# Antibody variants against a bacterial NifU domain protein

The target was a bacterial NIF system FeS cluster assembly NifU C-terminal domain-containing protein.

Target sequence: MYEEIEAVLDEHVRPLLRTHGGDMEIVEVKDGVVRFKLKGKCAGCPAADLTTEELIQTTLMEHLPQIKQAILVQDISDELLNEARTILKMLHGG

Starting Fv, numbered sequentially along each chain: VH: QVQLVQSGAEVKKPGASVKVSCKASGYTFTNSDIHWVRQAPGQGLEWMGRIYPLNSVTKYAPRLQDRVTMTRDTSTSTVYMELSSLRSEDTAVYYCARPGNSDPEISYWGQGTTVTVSS VL: DVVMTQSPLSLPVTLGQPASISCKSSQSLQIFFFLSLLNWFQQRPGQSPRRLIYETSKRSSGVPDRFSGSGSGTDFTLKISRVEAEDVGVYYCMQSLKSPYTFGQGTRLEIK

The two are predicted to dock like this:
């Protein structure tokens, strides 16, 4: 599970993050849910981080059918992050 | 050196199927997607789909998903694209392609396989 | 599907002169506020496509520096600073943000 997830991230995601001086690491994988955090210049920007979350989730799900979701873990509370997700979904017409 | 070598030209009748192979060398076969792109005579390029050779998971263009099947054989480092229920509109050059060595964007292309669908 | 529109579709150019090809997408190709997933390919007569540019402005290995890419969001440009005879062919933009990946119609570059 971790090895397959790391392979997909190394091939499809990390090269894009590195263009901006960023990286990521897996925090936890449980029940098809991947929890990860951003590192480097990508860390700490909630709106940009949530766009990154969507890319990582789509990439993982399209290559690994067992993956159900990817969740960004940050120093900010999960409550605040969930509120930002809700706002972004409303702005995209959802 | 990365190489994608495709099978030879095919002539088919309408209603038949065709299976094109793409043999990869010079890199770790399972780590990179293989895409298929086709080009009808005098026309532009159309992405058909991709296969992830590690686990055979595919993503197909919606327009072709009912007729295309992509498979792979890790022992020979080969991917296959099969297109069924052929029509004259499927006459094209079919290319396999894979991402760059340090980026996820399509970069290396096979030499192409001409498939002609005619009576 | 994301629609990619190239202009011009035919581009006659005098040797040694610059050339410019426009590509517009029906949706933003931007990710991370700074990166757009737009690629350029060259197809010489009778050959497979060859990648020139990826991620809007990055040149593939072995591509001459007379080729450059720019743009963001929905508007992209490929430039050739001084056209050479070997540049004859068809140029395609392609977006790789959303499945299915989609190409522009192609721009045919010819020496006049």
């Amino acid at each position: 599970m971790y090895e397959e997830i790391e392979a997909v991230l190394d091939e499809h995601v990390r090269p894009l993050l590195r263009t901006h001086g960023g990286d990521m690491e897996i925090v936890e994988v449980k029940d098809g849910v991947v929890r990860f955090k951003l590192k480097g210049k990508c860390a700490g920007c909630p709106a940009a981080d949530l766009t990154t979350e969507e890319l990582i989730q789509t990439t993982l799900m399209e290559h690994l059918p067992q993956i159900k979701q990817a969740i960004l873990v940050q120093d900010i509370s999960d409550e605040l992050l969930n509120e930002a997700r809700t706002i972004l979904k409303m702005l995209h017409g959802g | 050196q990365v190489q994608l070598v495709q099978s030879g030209a095919e002539v088919k009748k309408p209603g038949a199927s065709v299976k094109v192979s793409c043999k990869a060398s010079g890199y770790t076969f399972t780590n990179s997607d293989i895409h298929w792109v086709r080009q009808a005579p005098g026309q532009g390029l159309e992405w058909m789909g991709r296969i992830y050779p590690l686990n055979s998971v595919t993503k197909y263009a919606p327009r072709l998903q009912d007729r295309v099947t992509m498979t792979r054989d890790t022992s020979t480092s080969t991917v296959y694209m099969e297109l069924s229920s052929l029509r004259s509109e499927d006459t094209a050059v079919y290319y396999c392609a894979r991402p760059g060595n340090s980026d996820p964007e399509i970069s290396y292309w096979g030499q192409g396989t001409t498939v002609t669908v005619s009576s | 599907d994301v629609v990619m529109t190239q202009s011009p579709l035919s581009l006659p150019v005098t040797l040694g002169q610059p050339a410019s090809i426009s590509c517009k997408s029906s949706q933003s190709l931007q990710i991370f506020f700074f990166l757009s997933l737009l690629n350029w390919f060259q197809q010489r007569p009778g050959q497979s496509p060859r990648r020139l540019i990826y991620e809007t402005s990055k040149r593939s290995s072995g591509v001459p520096d007379r080729f450059s890419g720019s743009g963001s969001g929905t508007d992209f440009t490929l430039k050739i600073s001084r056209v050479e005879a070997e540049d004859v062919g068809v140029y395609y933009c392609m977006q790789s943000l959303k499945s299915p990946y989609t190409f522009g119609q192609g721009t045919r570059l010819e020496i006049k």

None of these antibodies was made or assayed; all structures and outcomes are predictions.

## Light-chain I31Q and F34L

Together, light-chain I31Q and F34L greatly reduced predicted target engagement relative to the starting design, which remained the current lead. In CDR-L1, Ile31 had rested against target Thr51 and Leu55, and Phe34 against target His20. The mutant could not be placed reliably on the target, and neither swap could be blamed alone.

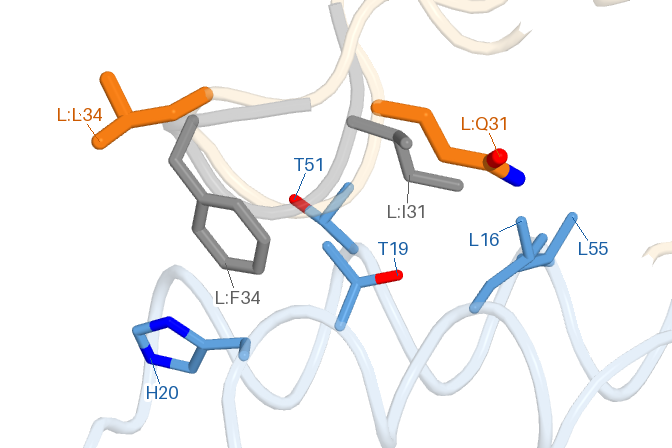
Light-chain I31Q and F34L overlaid on the earlier pose, with old side chains gray, new ones orange, and target Leu16, Thr19, His20, Thr51 and Leu55 blue. These views use one predicted model apiece and draw its polar contacts as dashes; the discussion ignores those that don't recur across predictions.

## Heavy-chain Y52F

With heavy-chain Y52F, modelled binding was essentially unaffected. Both rings lay against target Val8 and His63, suggesting that the hydroxyl contributed little at this CDR-H2 position. The current lead stayed.

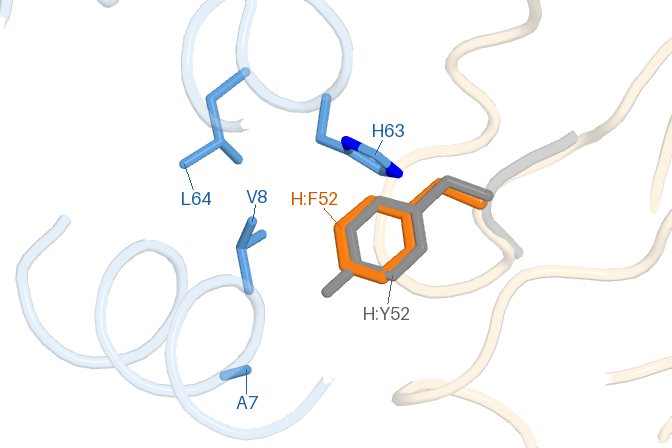
Heavy-chain Y52F beside target Ala7, Val8, His63 and Leu64.

## Heavy-chain N31R and Y52F

Pairing heavy-chain N31R with Y52F seemed to help predicted binding, and this mutant became the current lead. In CDR-H1, Asn31 had only grazed target Glu11, whereas Arg31 leaned on it and formed salt bridges with target Asp10 and Glu11. Heavy-chain Phe52 kept the tyrosine's contacts. Since Y52F alone had been neutral, the gain probably came from placing positive charge beside this acidic patch.

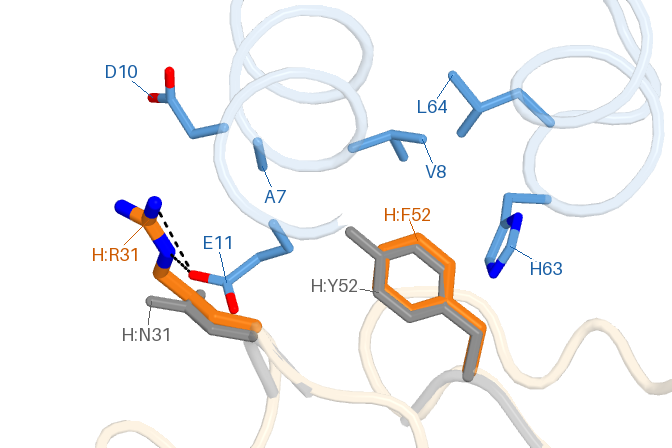
Heavy-chain N31R and Y52F with target Val8, Asp10, Glu11 and His63.

## Light-chain I31N

Light-chain I31N was predicted to make a far looser binder than the current lead and was dropped. Ile31 had touched target Thr51, and the mutant had no dependable bound structure. Both mutants with an amide here fared badly, so a nonpolar side chain may have helped organize CDR-L1.

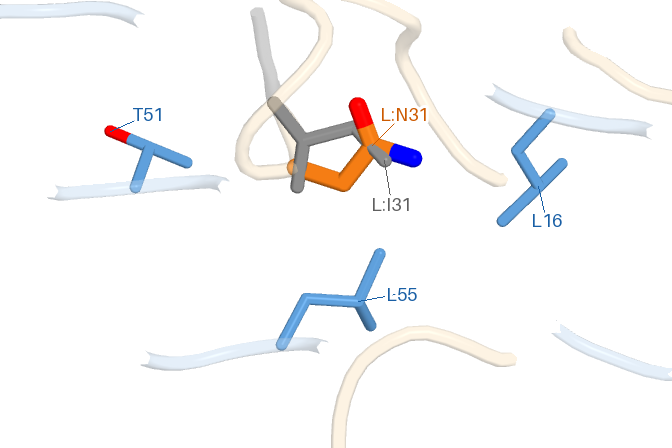
Light-chain I31N overlaid on the earlier pose, with target Leu16, Thr51 and Leu55.

## Heavy-chain R31K and R50T

Carrying heavy-chain R31K and R50T, the modelled complex appeared much less stable, so the current lead stood. Arg31 had paired with target Asp10 and Glu11, while Arg50 in CDR-H2 had hydrogen-bonded to the backbone of target Glu62 and rested on His63. Lysine preserved a positive charge, whereas threonine gave up both charge and reach. No trustworthy pose emerged to separate their effects.

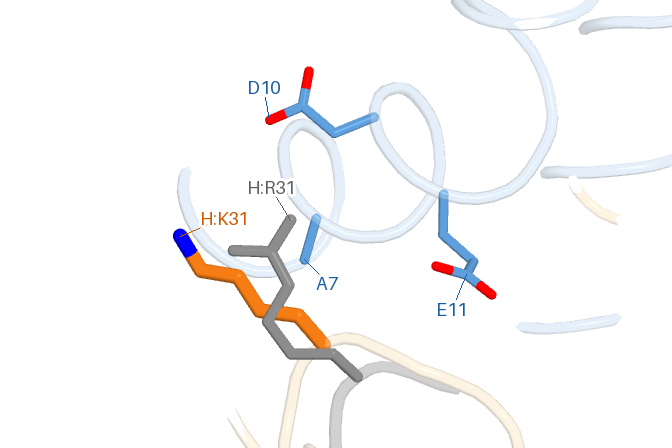
Heavy-chain R31K near target Ala7, Asp10 and Glu11.

## Light-chain F34G

Light-chain F34G improved computed target engagement and joined the current lead. Phe34 had lain against target His20, while Gly34 made no lasting contact. Instead, neighboring light-chain Phe33 reached target His20 and Cys42, and light-chain Ile31 left target Thr51. Glycine's small size and flexible backbone may have let the loop seat that neighboring ring better.

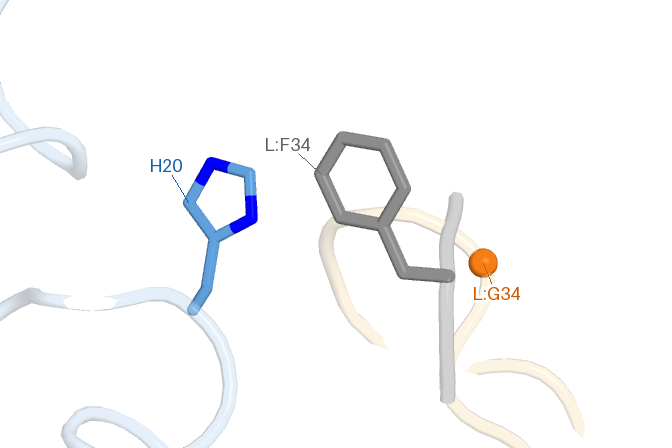
Light-chain F34G beside target His20.

## Light-chain L37M

The next swap, light-chain L37M, left predicted binding about the same and was not kept. In CDR-L1, Met37 settled against target Leu16, which Leu37 had only brushed. Heavy-chain Ser32 and Arg50 also gained hydrogen bonds, to target Glu11 and the Glu62 backbone respectively. These extra contacts brought no evident benefit.

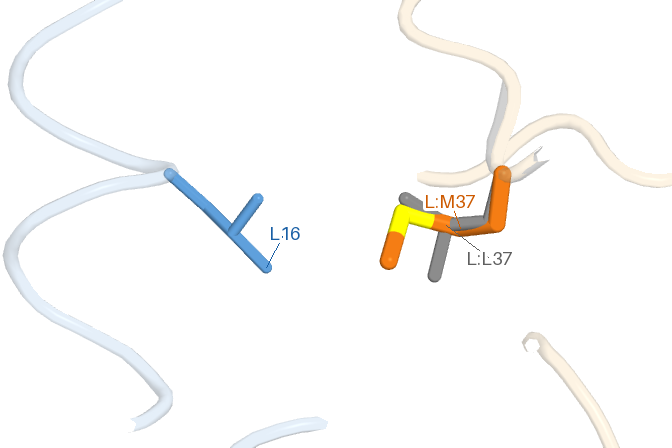
Light-chain L37M beside target Leu16.

## Light-chain L35I and L37E

Light-chain L35I with L37E seemed to hurt modelled binding, and both were set aside. Ile35 largely lost the hold Leu35 had on target Leu16, and position 37 still only skimmed it. Heavy-chain Ser32 and the Asp33 backbone gained hydrogen bonds to target Glu11, but Asp33's negative charge approached that glutamate, and heavy-chain Arg31 lost its salt bridge to it. Poorer packing and repulsion may both have contributed; neither swap was tested alone.

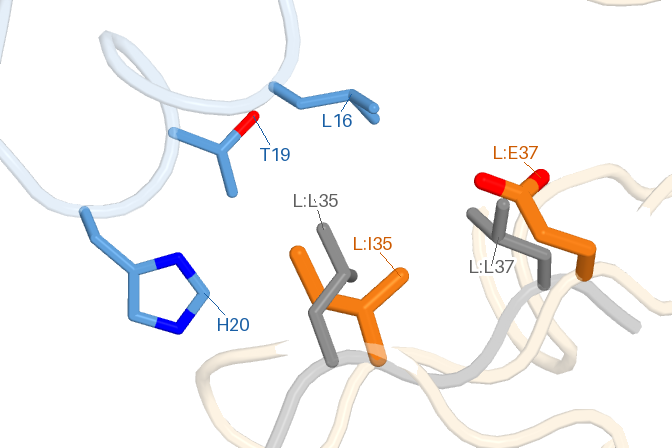
Light-chain L35I and L37E with target Leu16, Thr19 and His20.

## Heavy-chain E105Q

Heavy-chain E105Q was predicted to give a tighter binder, which became the current lead. This CDR-H3 residue had little contact with target Leu16 before or after. Heavy-chain Arg50 traded its salt bridge with target Glu62 for a hydrogen bond to that residue's backbone, and light-chain Glu55 eased off target Leu16. These shifts did not explain the gain, though shedding negative charge may have suited an acidic target.

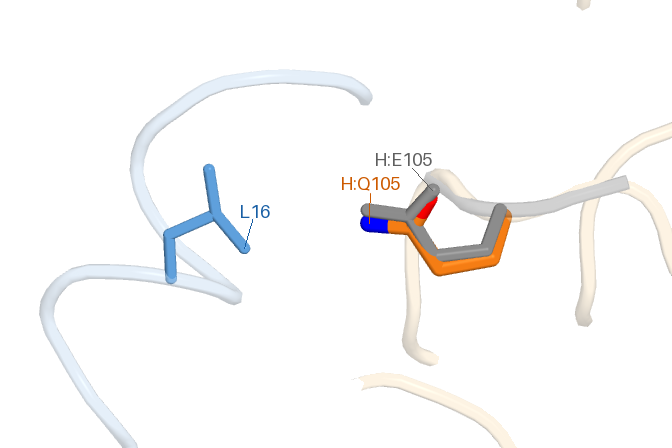
Heavy-chain E105Q near target Leu16.

## Light-chain E55Y

With light-chain E55Y, the computed complex looked far less stable, and the swap was discarded. In CDR-L2, Tyr55 pressed against target Leu16 and Thr19, which Glu55 had scarcely reached. Meanwhile, light-chain Phe33 and Leu35 lost their packing on target Cys45 and Leu16 respectively, and light-chain Lys58 lost its hydrogen bond to target Thr19. The bulky ring plausibly displaced its neighbors.

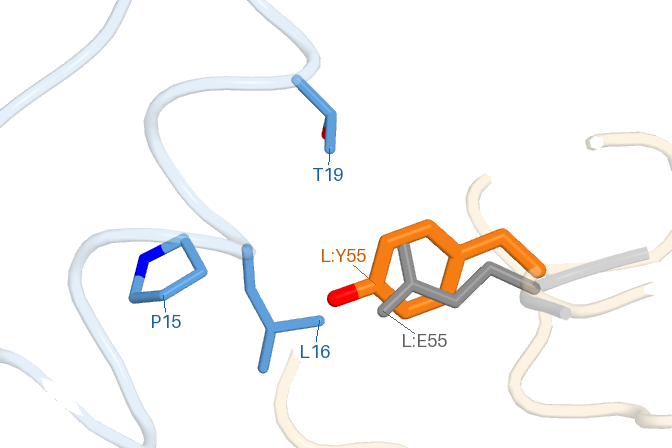
Light-chain E55Y with target Pro15, Leu16 and Thr19.

## Heavy-chain D33S

Heavy-chain D33S sharply reduced predicted engagement and was not adopted. In CDR-H1, Asp33 had hydrogen-bonded to target His63, but Ser33 hardly reached that residue or target His12. Among other shifts, heavy-chain Arg50 rearranged its contacts with target Glu62 and His63, and heavy-chain Arg31 stopped packing against target Glu11. Lost length or lost charge could have been responsible.

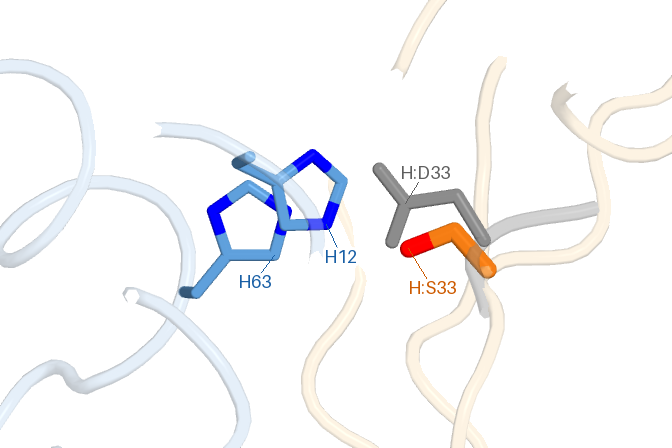
Heavy-chain D33S with target His12 and His63.

## Heavy-chain D33N

Heavy-chain D33N greatly diminished modelled binding, leaving the current lead in place. Asn33 kept the hydrogen bond to target His63 and added bonding and packing with target His12, while light-chain Phe33 lost target Cys45. Since serine and the similarly sized asparagine both fared badly, aspartate's negative charge probably mattered beside these histidines, which can carry positive charge.

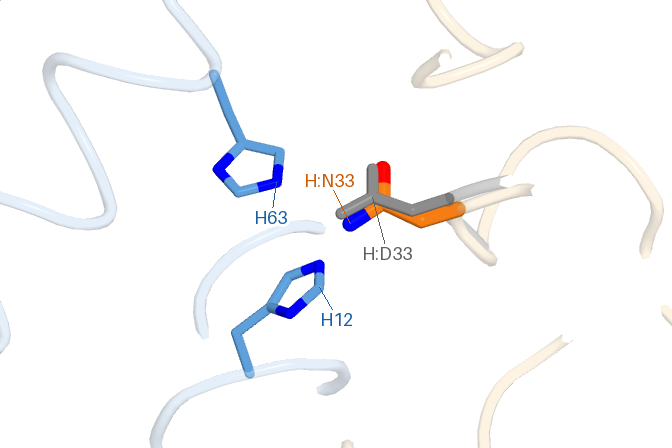
Heavy-chain D33N with target His12 and His63.

## Heavy-chain F52H

Heavy-chain F52H gave a much looser predicted binder and was rejected. His52 retained packing on target His63 and hydrogen-bonded to target Glu11, but lost Phe52's contact with target Val8. Heavy-chain Arg31 lost its grip on that glutamate, while heavy-chain Asp33 gained hydrogen bonds but brought its like charge close to it. The smaller, polar ring probably suited this nonpolar spot less than phenylalanine or tyrosine did.

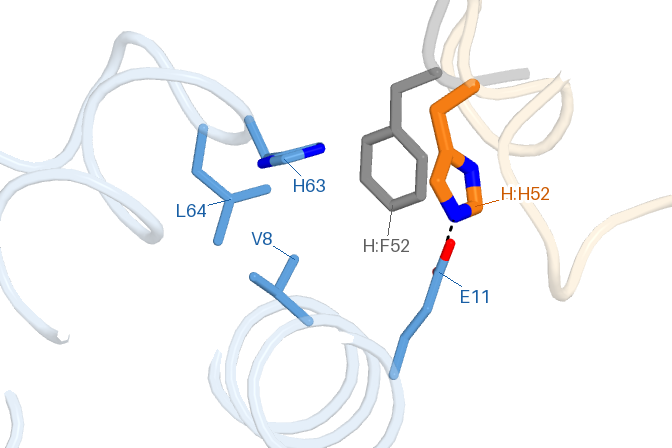
Heavy-chain F52H with target Val8, Glu11, His63 and Leu64.

## Heavy-chain S102Y

Carrying heavy-chain S102Y, the modelled complex appeared about as stable as that of the current lead, which was retained. Serine and tyrosine alike merely grazed target Pro15, suggesting that this CDR-H3 position lay at the rim of the interface.

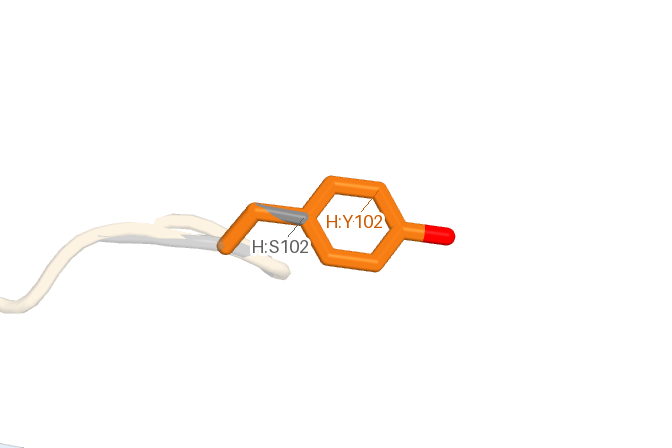
Heavy-chain S102Y, with no target residue near enough to draw.

## Heavy-chain R31K

Heavy-chain R31K left predicted engagement comparable to the current lead's, and arginine stayed. Lys31 only brushed target Glu11, without Arg31's packing or salt bridge, so nearby positive charge may have been enough. This also pointed to R50T as the likelier cause of the earlier paired mutant's large drop, although the backgrounds differed.

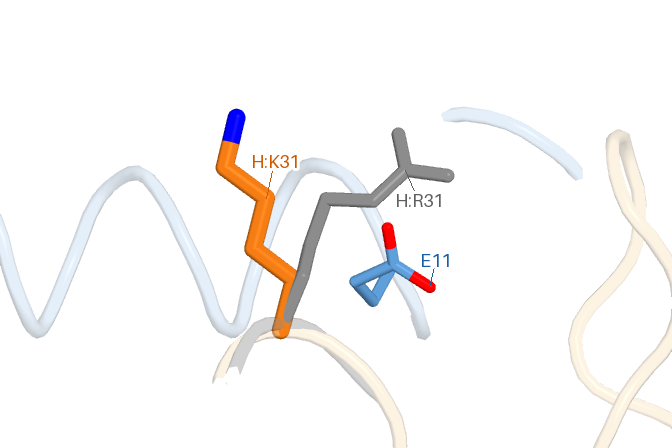
Heavy-chain R31K beside target Glu11.

## Heavy-chain N31R, Y52F and E105Q with light-chain F34G

The best design of the series carried these four swaps and was predicted to bind far better than the start.

Final sequence: VH: QVQLVQSGAEVKKPGASVKVSCKASGYTFTRSDIHWVRQAPGQGLEWMGRIFPLNSVTKYAPRLQDRVTMTRDTSTSTVYMELSSLRSEDTAVYYCARPGNSDPQISYWGQGTTVTVSS VL: DVVMTQSPLSLPVTLGQPASISCKSSQSLQIFFGLSLLNWFQQRPGQSPRRLIYETSKRSSGVPDRFSGSGSGTDFTLKISRVEAEDVGVYYCMQSLKSPYTFGQGTRLEIK

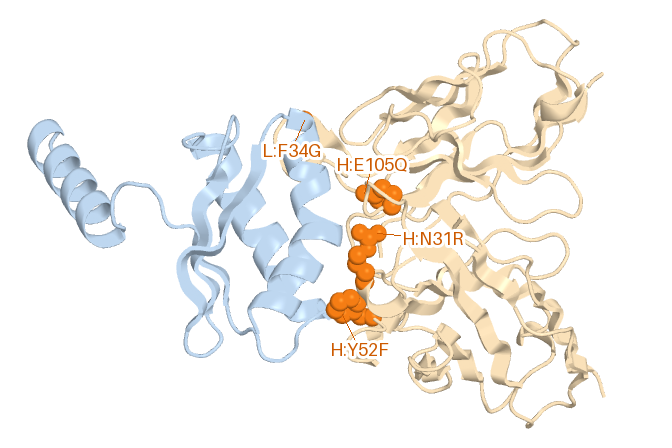
The whole final complex, with the target pale blue, the antibody pale orange, and side chains differing from the start as orange spheres.

## What the predictions favored

On the heavy chain, the predictions favored a positive residue at 31 near target Glu11, aspartate at 33 beside target His63, and phenylalanine or tyrosine at 52 against target Val8 and His63. Heavy-chain Arg50, Asn55, Val57 and Lys59 engaged the target's Glu62 to Pro65 stretch, and heavy-chain Pro104 covered target His12 and Leu16. Neutral glutamine was preferred to glutamate at heavy-chain 105.

On the light chain, they favored a nonpolar CDR-L1 with isoleucine at 31 and glycine at 34. Its Phe32 and Leu35 covered the patch around target Leu16, and its Phe33 met target His20, Cys42, Cys45 and Ala48. Light-chain Lys58 hydrogen-bonded to target Thr19.

The predictions argued against neutralizing heavy-chain Asp33, and against histidine at heavy-chain 52, an amide at light-chain 31 or a bulky ring at light-chain 55. Less directly, they disfavored shortening heavy-chain Arg50, and light-chain L35I and L37E were unfavorable as a pair. A new contact was a poor guide to predicted binding when established ones were lost around it.